# Shaping a nanobody against a MYM-type domain

How does one binding surface serve both oily and polar chemistry? Our target, a MYM-type domain-containing protein from Acidobacteriota, presents nonpolar side chains where strands meet a helix, bordered by amides, a carboxylate and exposed loop backbone. Covering nonpolar surface is generally favorable, but each polar group taken out of water needs a new partner.

The target sequence is: MDAGPSNLANPFYRCAGPNCGVQKGSTDRWWLMWTSFGEYNRPLLYLCAWDEEIAQKEGTLHLCGERCAQRLQSQFMGNVRESQFKRTGA

The starting nanobody is: EVQLVESGGGVVQPGRSLRLSCAASGFILLRYFMHWVRQAPGKGLEWIGNIGSYFDPYYNPSLKSLVTISRDDSTNTLYLQMNSLRAEDTAIYYCARAKNAGGNYLYWGKGTLVTVSS

Here is the predicted structure of the unmutated complex.
């Protein structure tokens, strides 16, 4: 697996799923995920179907399928919860 | 202004461990994909791993058992822990802010030299 530099003129996408890294083919139907921060600096997770313009934006994760998306969603939810327990416990 | 400053490099004996730091200013580390990359003398860049907002770190499979990436949000500092160092780990180590988890490095630090020598 290689997360080396991307080619801006000819984008090269690999799945960001844990232990995946498969390369996207031109006809593959993939998913996009990214984070943002809402009111009160609340972390938000977005998921949508593939769109080439969105795929090229900073912070976007490229996902080959539902399983990989679910694995990242689980990480996000768990890490957000851990962050909240640390704040309230302190 | 975005700045990244690596530190913690030096000469270490084979088999020892070393922790590198990357102090970030001008942006909040938590909000971006951050990578560690290294360049051995006379070689190309080698990706070590990344960490993104509220996601677990992800690693180059050939290095996964030897490295750990972490982040301290209160000090806005990225870390690379390296264990069981070998002569082949001699390199300049860089932290970088990337467009995404796949790379496209937008900002780089100056690097910190690690030399593994008996």
């Amino acid at each position: 697996m290689d997360a080396g530099p991307s080619n801006l003129a000819n984008p090269f996408y690999r799945c960001a799923g844990p232990n995946c890294g498969v390369q996207k083919g031109s006809t593959d139907r993939w998913w996009l995920m990214w984070t943002s921060f809402g009111e009160y600096n609340r972390p938000l997770l977005y998921l949508c179907a593939w769109d080439e313009e969105i795929a090229q934006k900073e912070g976007t994760l490229h996902l080959c399928g539902e399983r990989c998306a679910q694995r990242l969603q689980s990480q996000f939810m768990g890490n957000v919860r851990e962050s909240q327990f640390k704040r309230t416990g302190a | 202004e975005v700045q990244l400053v690596e530190s913690g490099g030096g000469v270490v004996q084979p088999g020892r461990s070393l922790r590198l730091s990357c102090a970030a200013s001008g942006f909040i580390l938590l909000r971006y994909f951050m990578h560690w990359v290294r360049q051995a003398p006379g070689k190309g860049l080698e990706w070590i791993g990344n960490i993104g907002s509220y996601f677990d770190p992800y690693y180059n499979p050939s290095l996964k058992s030897l490295v750990t990436i972490s982040r301290d949000d209160s000090t806005n500092t990225l870390y690379l822990q390296m264990n069981s160092l070998r002569a082949e780990d001699t390199a300049i180590y860089y932290c970088a802010r990337a467009k995404n988890a796949g790379g496209n490095y937008l900002y780089w630090g100056k690097g910190t030299l690690v030399t593994v020598s008996s």

Every structure and outcome here comes from computation, and none from measurement. Residues are numbered sequentially along each chain, without an antibody numbering scheme. Each round applies its edits to the incumbent, the best nanobody so far, and edits are carried forward only when they produce a new incumbent.

## The central patch and its polar rim

Round 1. What happens when the nanobody takes Asn100Thr in CDR3, its third binding loop?

Prediction: It scores about level with the incumbent, which stays. Binder Asn100 only grazes target Gly59, Thr60 and His62, whereas the branched threonine rests against that histidine. The closer contact brings no clear advantage.

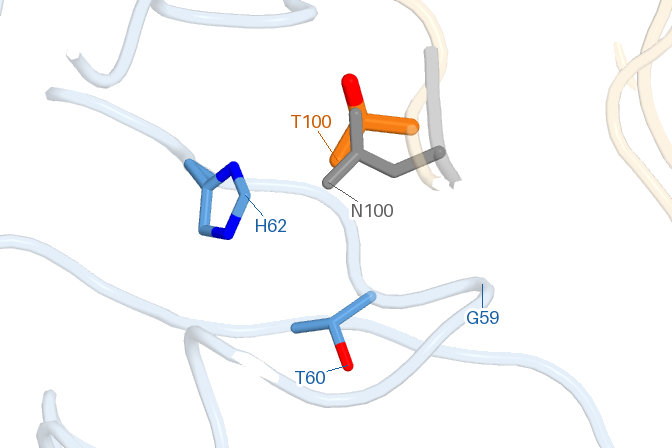
Asn100Thr is shown with the old side chain in gray, the new one in orange, and target Gly59, Thr60 and His62 in blue. In every panel, a dashed line is a polar contact in that particular model; the text follows the consensus of the predictions, so the two can differ.

Round 2. How about Asp56Arg in CDR2 together with Arg97Lys in CDR3?

Prediction: The pair scores far below the incumbent. Binder Asp56 hydrogen-bonds to target Asn79 and, through its backbone, to target Gln75, while binder Arg97 forms a salt bridge with target Glu58. The variant has no reliable bound arrangement to inspect. A long cation may fit poorly beside the helix, and lysine lacks arginine's forked bonding geometry, but the effects cannot be separated.

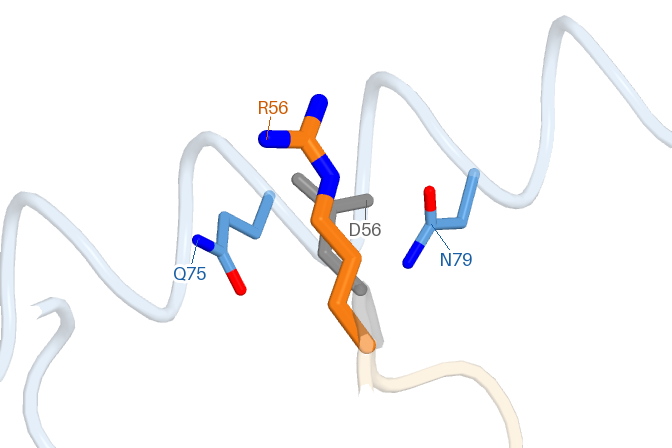
Asp56Arg is shown beside target Gln75 and Asn79.

Round 3. What do you expect from Tyr54Asp with Tyr58Phe, both in CDR2?

Prediction: This design scores far below the incumbent. Binder Tyr54 lies against target Phe37, Pro43, Phe76, Asn79 and Val80, and binder Tyr58 touches target Asn19. The variant cannot be placed with confidence. Putting a small anion on a mostly oily patch is the likelier problem, though the hydroxyl lost at position 58 may contribute.

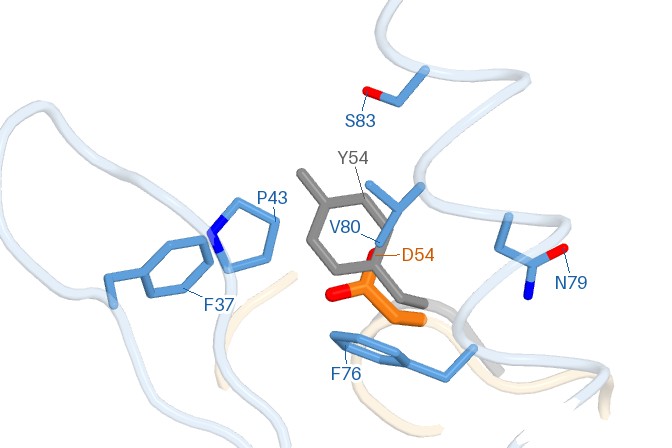
Tyr54Asp is shown among target Phe37, Pro43, Phe76, Asn79 and Val80.

Round 4. Suppose the edits are Phe55Leu in CDR2 and Arg97Gly. Where does the design land?

Prediction: It scores far below the incumbent. The ring of binder Phe55 nestles among target Met33, Thr35, Leu45, Leu61 and Leu72. Leucine may fill that space less well, and glycine cannot form the salt bridge to target Glu58. No dependable complex emerges, and either loss could be responsible.

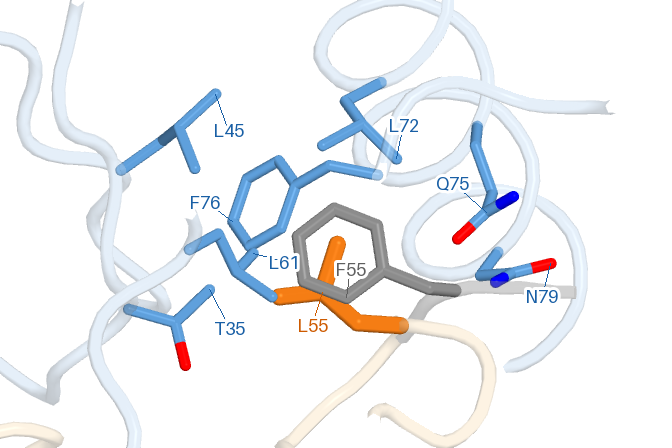
Phe55Leu is shown with target Thr35, Leu45, Leu61, Leu72 and Phe76.

Round 5. What follows from Arg31Asn in CDR1 combined with Tyr54Phe?

Prediction: The combination scores below the incumbent. Binder Arg31 leans on target Phe37 and hydrogen-bonds to target Asn41, and asparagine may be too short to do both. Phenylalanine keeps the ring at binder position 54 but drops the hydroxyl. The new contacts are uncertain, and neither edit can be blamed alone.

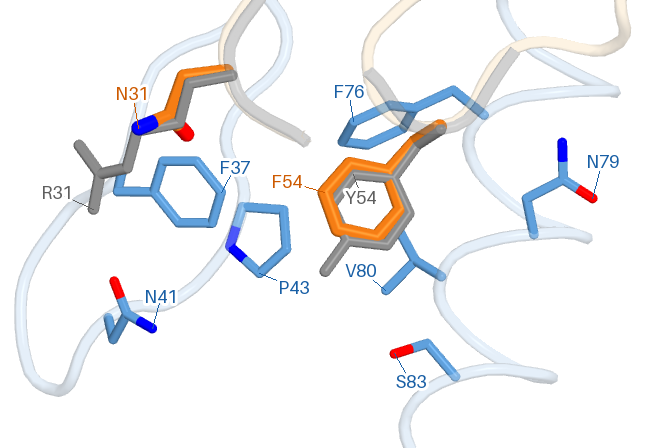
Tyr54Phe and Arg31Asn are shown near target Phe37, Asn41, Pro43 and Phe76.

Round 6. How does the site respond to two added positive charges, Tyr54Arg and Ala98Lys?

Prediction: The variant scores far below the incumbent. Arginine replaces the ring covering the nonpolar patch, and lysine replaces a CDR3 alanine that only brushes target Glu58. Burying charge or crowding the loop could be costly, but there is no trustworthy placement to check.

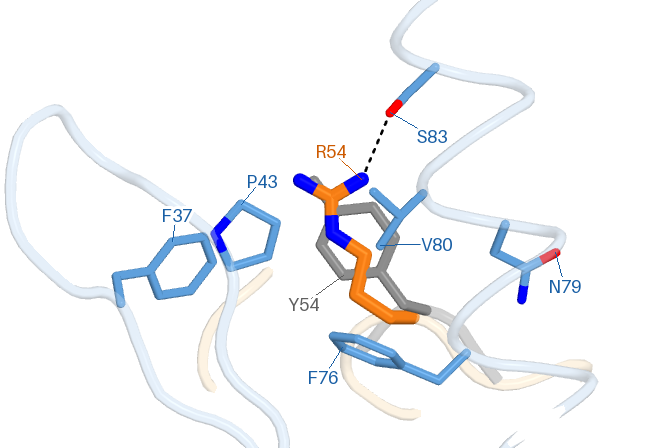
Tyr54Arg is shown against target Phe37, Pro43, Phe76 and Val80.

Round 7. What about Lys99His alone, in CDR3?

Prediction: The two designs score roughly level, and the incumbent remains. Like lysine, histidine lies along target Gln56, Lys57 and Glu58 and hydrogen-bonds to the Gln56 backbone. A backbone-to-backbone bond with target Gly59 disappears, suggesting that neither this bond nor the lysine is essential here.

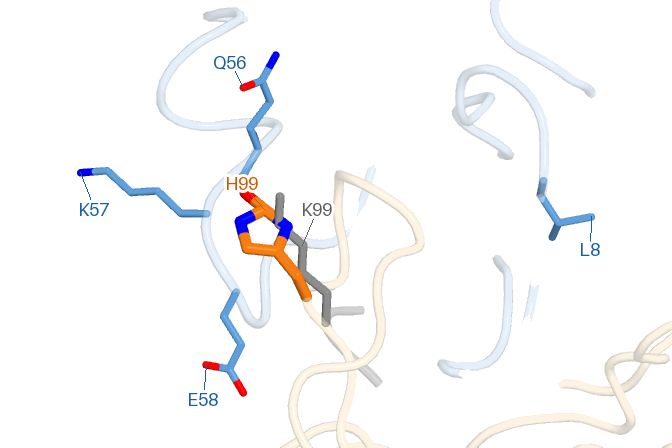
Lys99His is shown with target Leu8, Gln56, Lys57 and Glu58.

Round 8. Where would you place Arg31Tyr paired with Arg97Lys?

Prediction: It scores below the incumbent. In principle, tyrosine could cover target Phe37 and lysine could pair with target Glu58, as the arginines do. Yet no convincing bound arrangement appears, so the reach or bonding geometry of at least one arginine may matter.

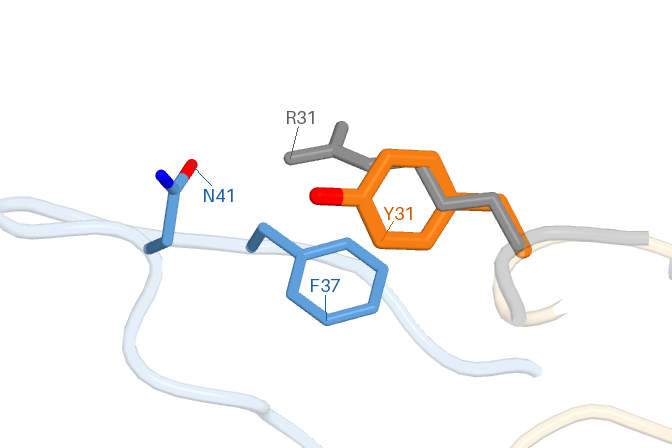
Arg31Tyr is shown beside target Phe37 and Asn41.

Round 9. And Arg31Ser with Tyr105Phe?

Prediction: These edits score below the incumbent. Binder Tyr105, in CDR3, has no lasting contact with the target, so suspicion falls on serine being too short to reach target Phe37 and Asn41. The variant's placement is unresolved, however, and the tyrosine could matter for loop shape.

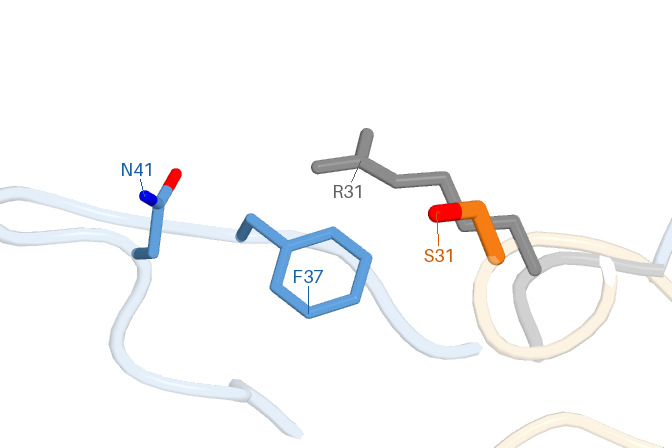
Arg31Ser is shown with target Phe37 and Asn41.

Round 10. What does Asp56Pro do on its own?

Prediction: Proline scores far below the incumbent. The aspartate sits against target Gln75, bonds to it through the backbone and also bonds to target Asn79. Proline has neither a backbone NH nor a polar side chain, and it restricts the loop, which may explain why no reliable complex is found.

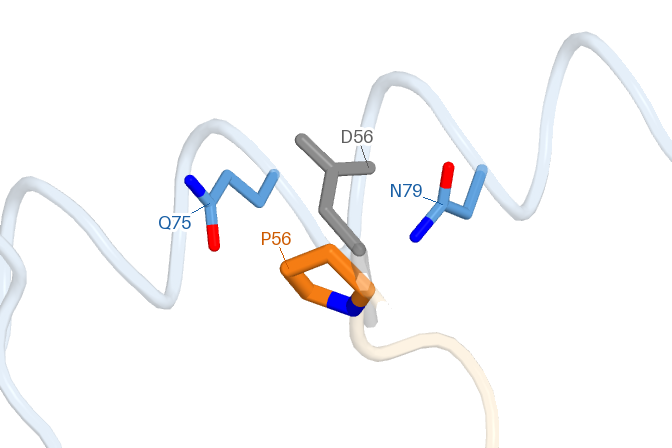
Asp56Pro is shown next to target Gln75 and Asn79.

Round 11. How does the single edit Arg97Tyr fare?

Prediction: It scores below the incumbent. A neutral ring cannot reproduce the salt bridge to target Glu58, and the nanobody's placement becomes uncertain. This round isolates binder Arg97 and supports the inference that the charge pair is useful.

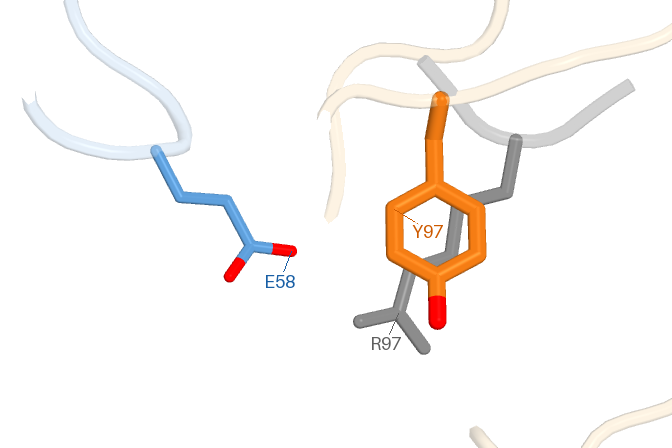
Arg97Tyr is shown with target Glu58.

## The strand at target Thr35 and the neighboring loop

Round 12. What happens with Gly52Tyr and Asp56Asn together in CDR2?

Prediction: The design scores far above the incumbent and replaces it, carrying both edits forward. Binder Gly52 makes no steady contact, but tyrosine lies against target Gly59 and Leu61 and hydrogen-bonds to the backbones of target Thr35 and Gly59, as well as the Thr35 side chain. Binder Asn56 retains the aspartate's contacts with target Gln75 and Asn79 without its charge.

Elsewhere, binder Phe33 gains contact with target Thr60, and binder Leu106 with target Glu58. Filling a gap while satisfying polar groups is an attractive explanation, though removing the charge may also help.

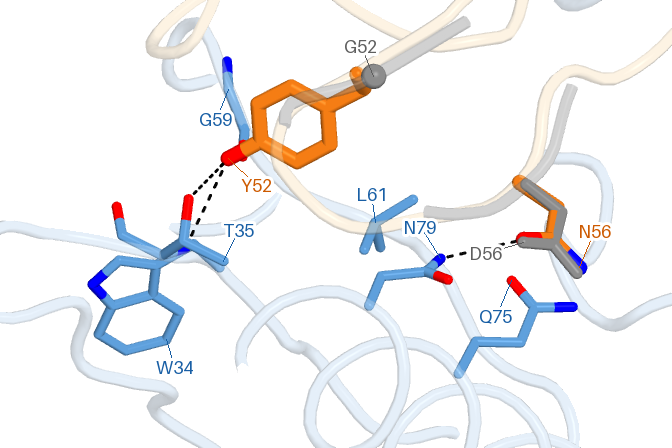
Asp56Asn and Gly52Tyr are shown with target Thr35, Gly59, Leu61, Gln75 and Asn79.

Round 13. What does the more polar side chain of Leu106Gln do in CDR3?

Prediction: Glutamine scores below the incumbent. It hardly reaches target Glu58, against which leucine rests, and the nanobody shifts. Binder Tyr32 loses target Glu58, binder Phe33 loses target Thr60, and binder Tyr52 loses its bond to the target Thr35 backbone. Leucine may help set the orientation of the whole interface.

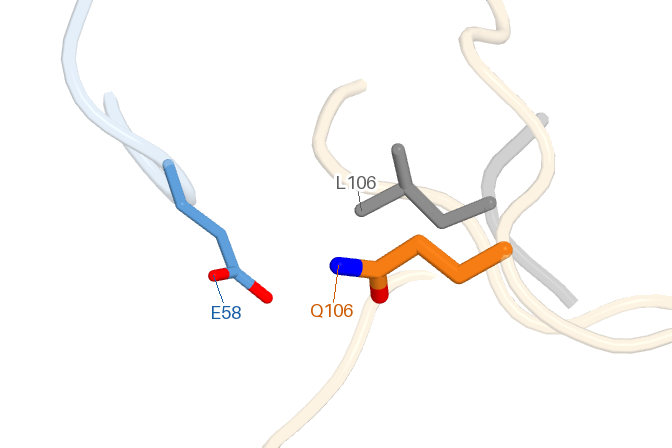
Leu106Gln is shown beside target Glu58.

Round 14. Ser53Thr adds one methyl group to CDR2. What is your guess?

Prediction: The edit scores below the incumbent. Serine touches and hydrogen-bonds to target Thr35, while threonine keeps only the touch. Binder Tyr52 also loses its bond to that residue's backbone, and binder Phe33 and Asn100 lose target Thr60 and His62, respectively. The methyl probably disturbs a close fit.

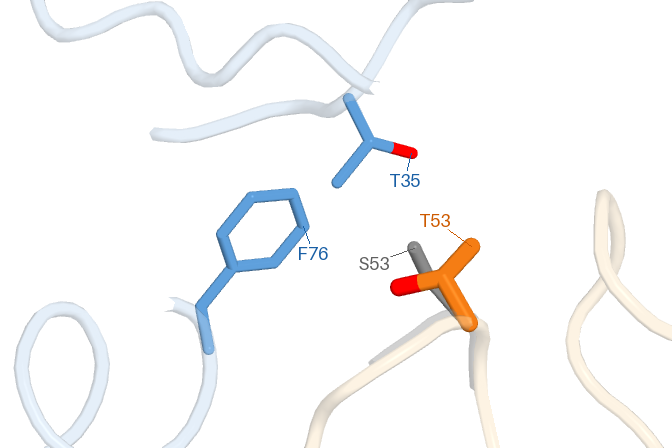
Ser53Thr is shown with target Thr35 and Phe76.

## The target's N-terminal loop and adjoining surface

Round 15. What comes of Gly102Glu in CDR3?

Prediction: It scores above the incumbent and takes its place. Where glycine has no persistent contact, glutamate lies against target Tyr13 and hydrogen-bonds to target His62 and the backbone of target Arg14. The gain belongs to this one edit, plausibly because the side chain carries hydrogen-bond acceptors far enough to bridge two target segments.

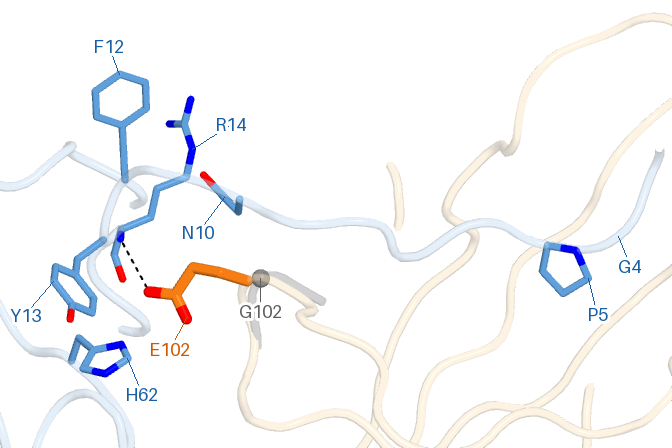
Gly102Glu is shown near target Phe12, Tyr13, Arg14 and His62.

Round 16. How do Phe33Tyr in CDR1 and Ala98Gly fare together?

Prediction: They score below the incumbent. Binder Phe33 touches target Gly59, Thr60 and Leu61, but tyrosine retains only Gly59. Binder position 98 still just skims target Glu58. Meanwhile, binder Tyr52 loses its bond to the target Thr35 backbone, and binder Tyr58 loses the contact and hydrogen bond it now has with target Ala16. Either the added hydroxyl or a looser CDR3 could unsettle these neighbors.

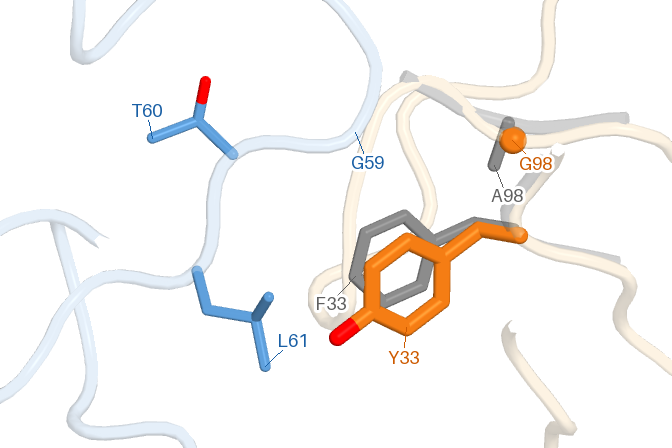
Phe33Tyr and Ala98Gly are shown with target Gly59, Thr60 and Leu61.

Round 17. What about Phe33Ile together with Tyr58Gln?

Prediction: This pair scores above the incumbent, and both edits are kept. Isoleucine also retains only target Gly59, so that reduction alone cannot explain the previous round. Binder Gln58 preserves the bond to the target Ala16 backbone without the ring's packing, and binder Glu102 now also rests against target Arg14. The contacts do not clearly explain the gain or show which edit supplies it.

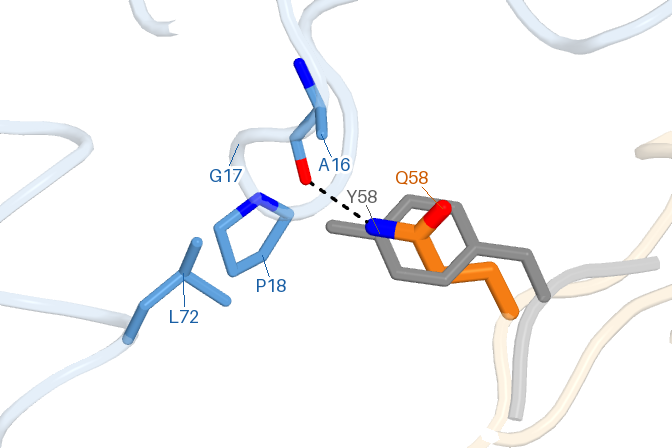
Tyr58Gln is shown with target Ala16, Gly17, Pro18 and Leu72.

Round 18. Where do Tyr52Trp and Asn56Tyr leave the design?

Prediction: It scores far below the incumbent. Tryptophan touches target Ala16 and Leu61 but makes none of the tyrosine's hydrogen bonds to target Thr35 and Gly59. Binder Tyr56 keeps the backbone bond to target Gln75 and lies against it and target Asn79, but no longer bonds to the latter. Larger rings apparently cannot make up for the missing polar contacts, although each edit's share is unknown.

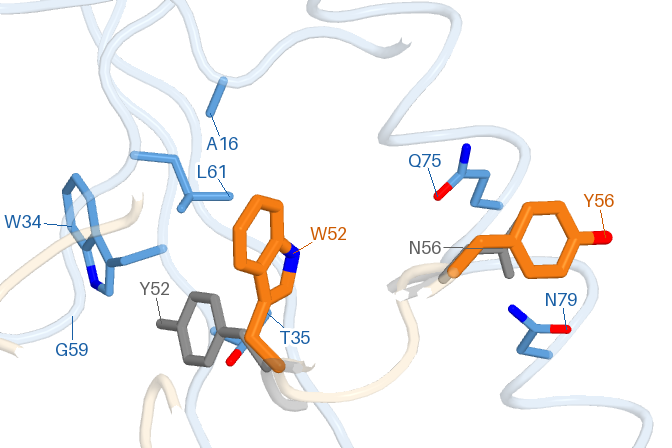
Tyr52Trp and Asn56Tyr are shown among target Ala16, Thr35, Gly59, Leu61, Gln75 and Asn79.

## The whole interface

The best design is the incumbent from round 17, carrying Phe33Ile, Gly52Tyr, Asp56Asn, Tyr58Gln and Gly102Glu. It scores far above the starting nanobody, and its interface is predicted with confidence.

Its sequence is: EVQLVESGGGVVQPGRSLRLSCAASGFILLRYIMHWVRQAPGKGLEWIGNIYSYFNPQYNPSLKSLVTISRDDSTNTLYLQMNSLRAEDTAIYYCARAKNAEGNYLYWGKGTLVTVSS

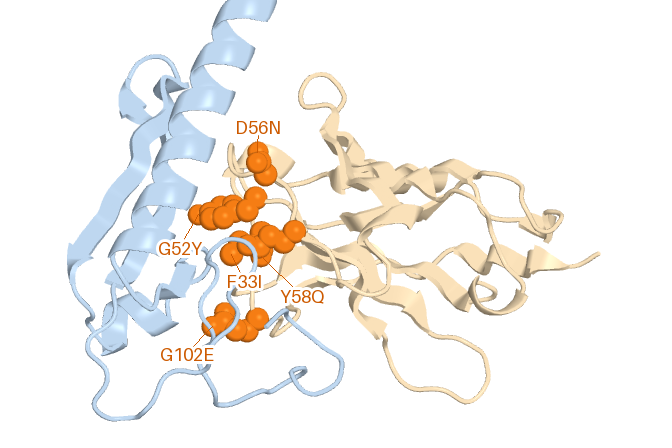
The final complex is shown with the target in pale blue, the binder in pale orange, and the side chains that differ from the start as orange spheres.

So what does this target want? The predictions favor a CDR2 that combines aromatic packing with well-placed hydrogen bonds. Binder Tyr54 and Phe55 cover the nonpolar patch, Tyr52 links two stretches of target backbone, little Ser53 fits against the strand, and Asn56 bonds to the helix.

Around that center, they favor binder Arg31 at target Phe37 and Asn41, binder Arg97 and Leu106 at target Glu58, and binder Glu102 reaching target Tyr13, Arg14 and His62. Binder Ile33 and Gln58 are favored as a pair, while positions 99 and 100 each tolerate the one alternative tried. The preferences at binder positions 31, 52, 54 and 55 rest on paired edits and are less certain.

In the binder, the predictions argue against charge at 54, branching at 53, proline at 56, tyrosine at 97, glutamine at 106, and trading the hydrogen bonds at 52 and 56 for bulkier rings.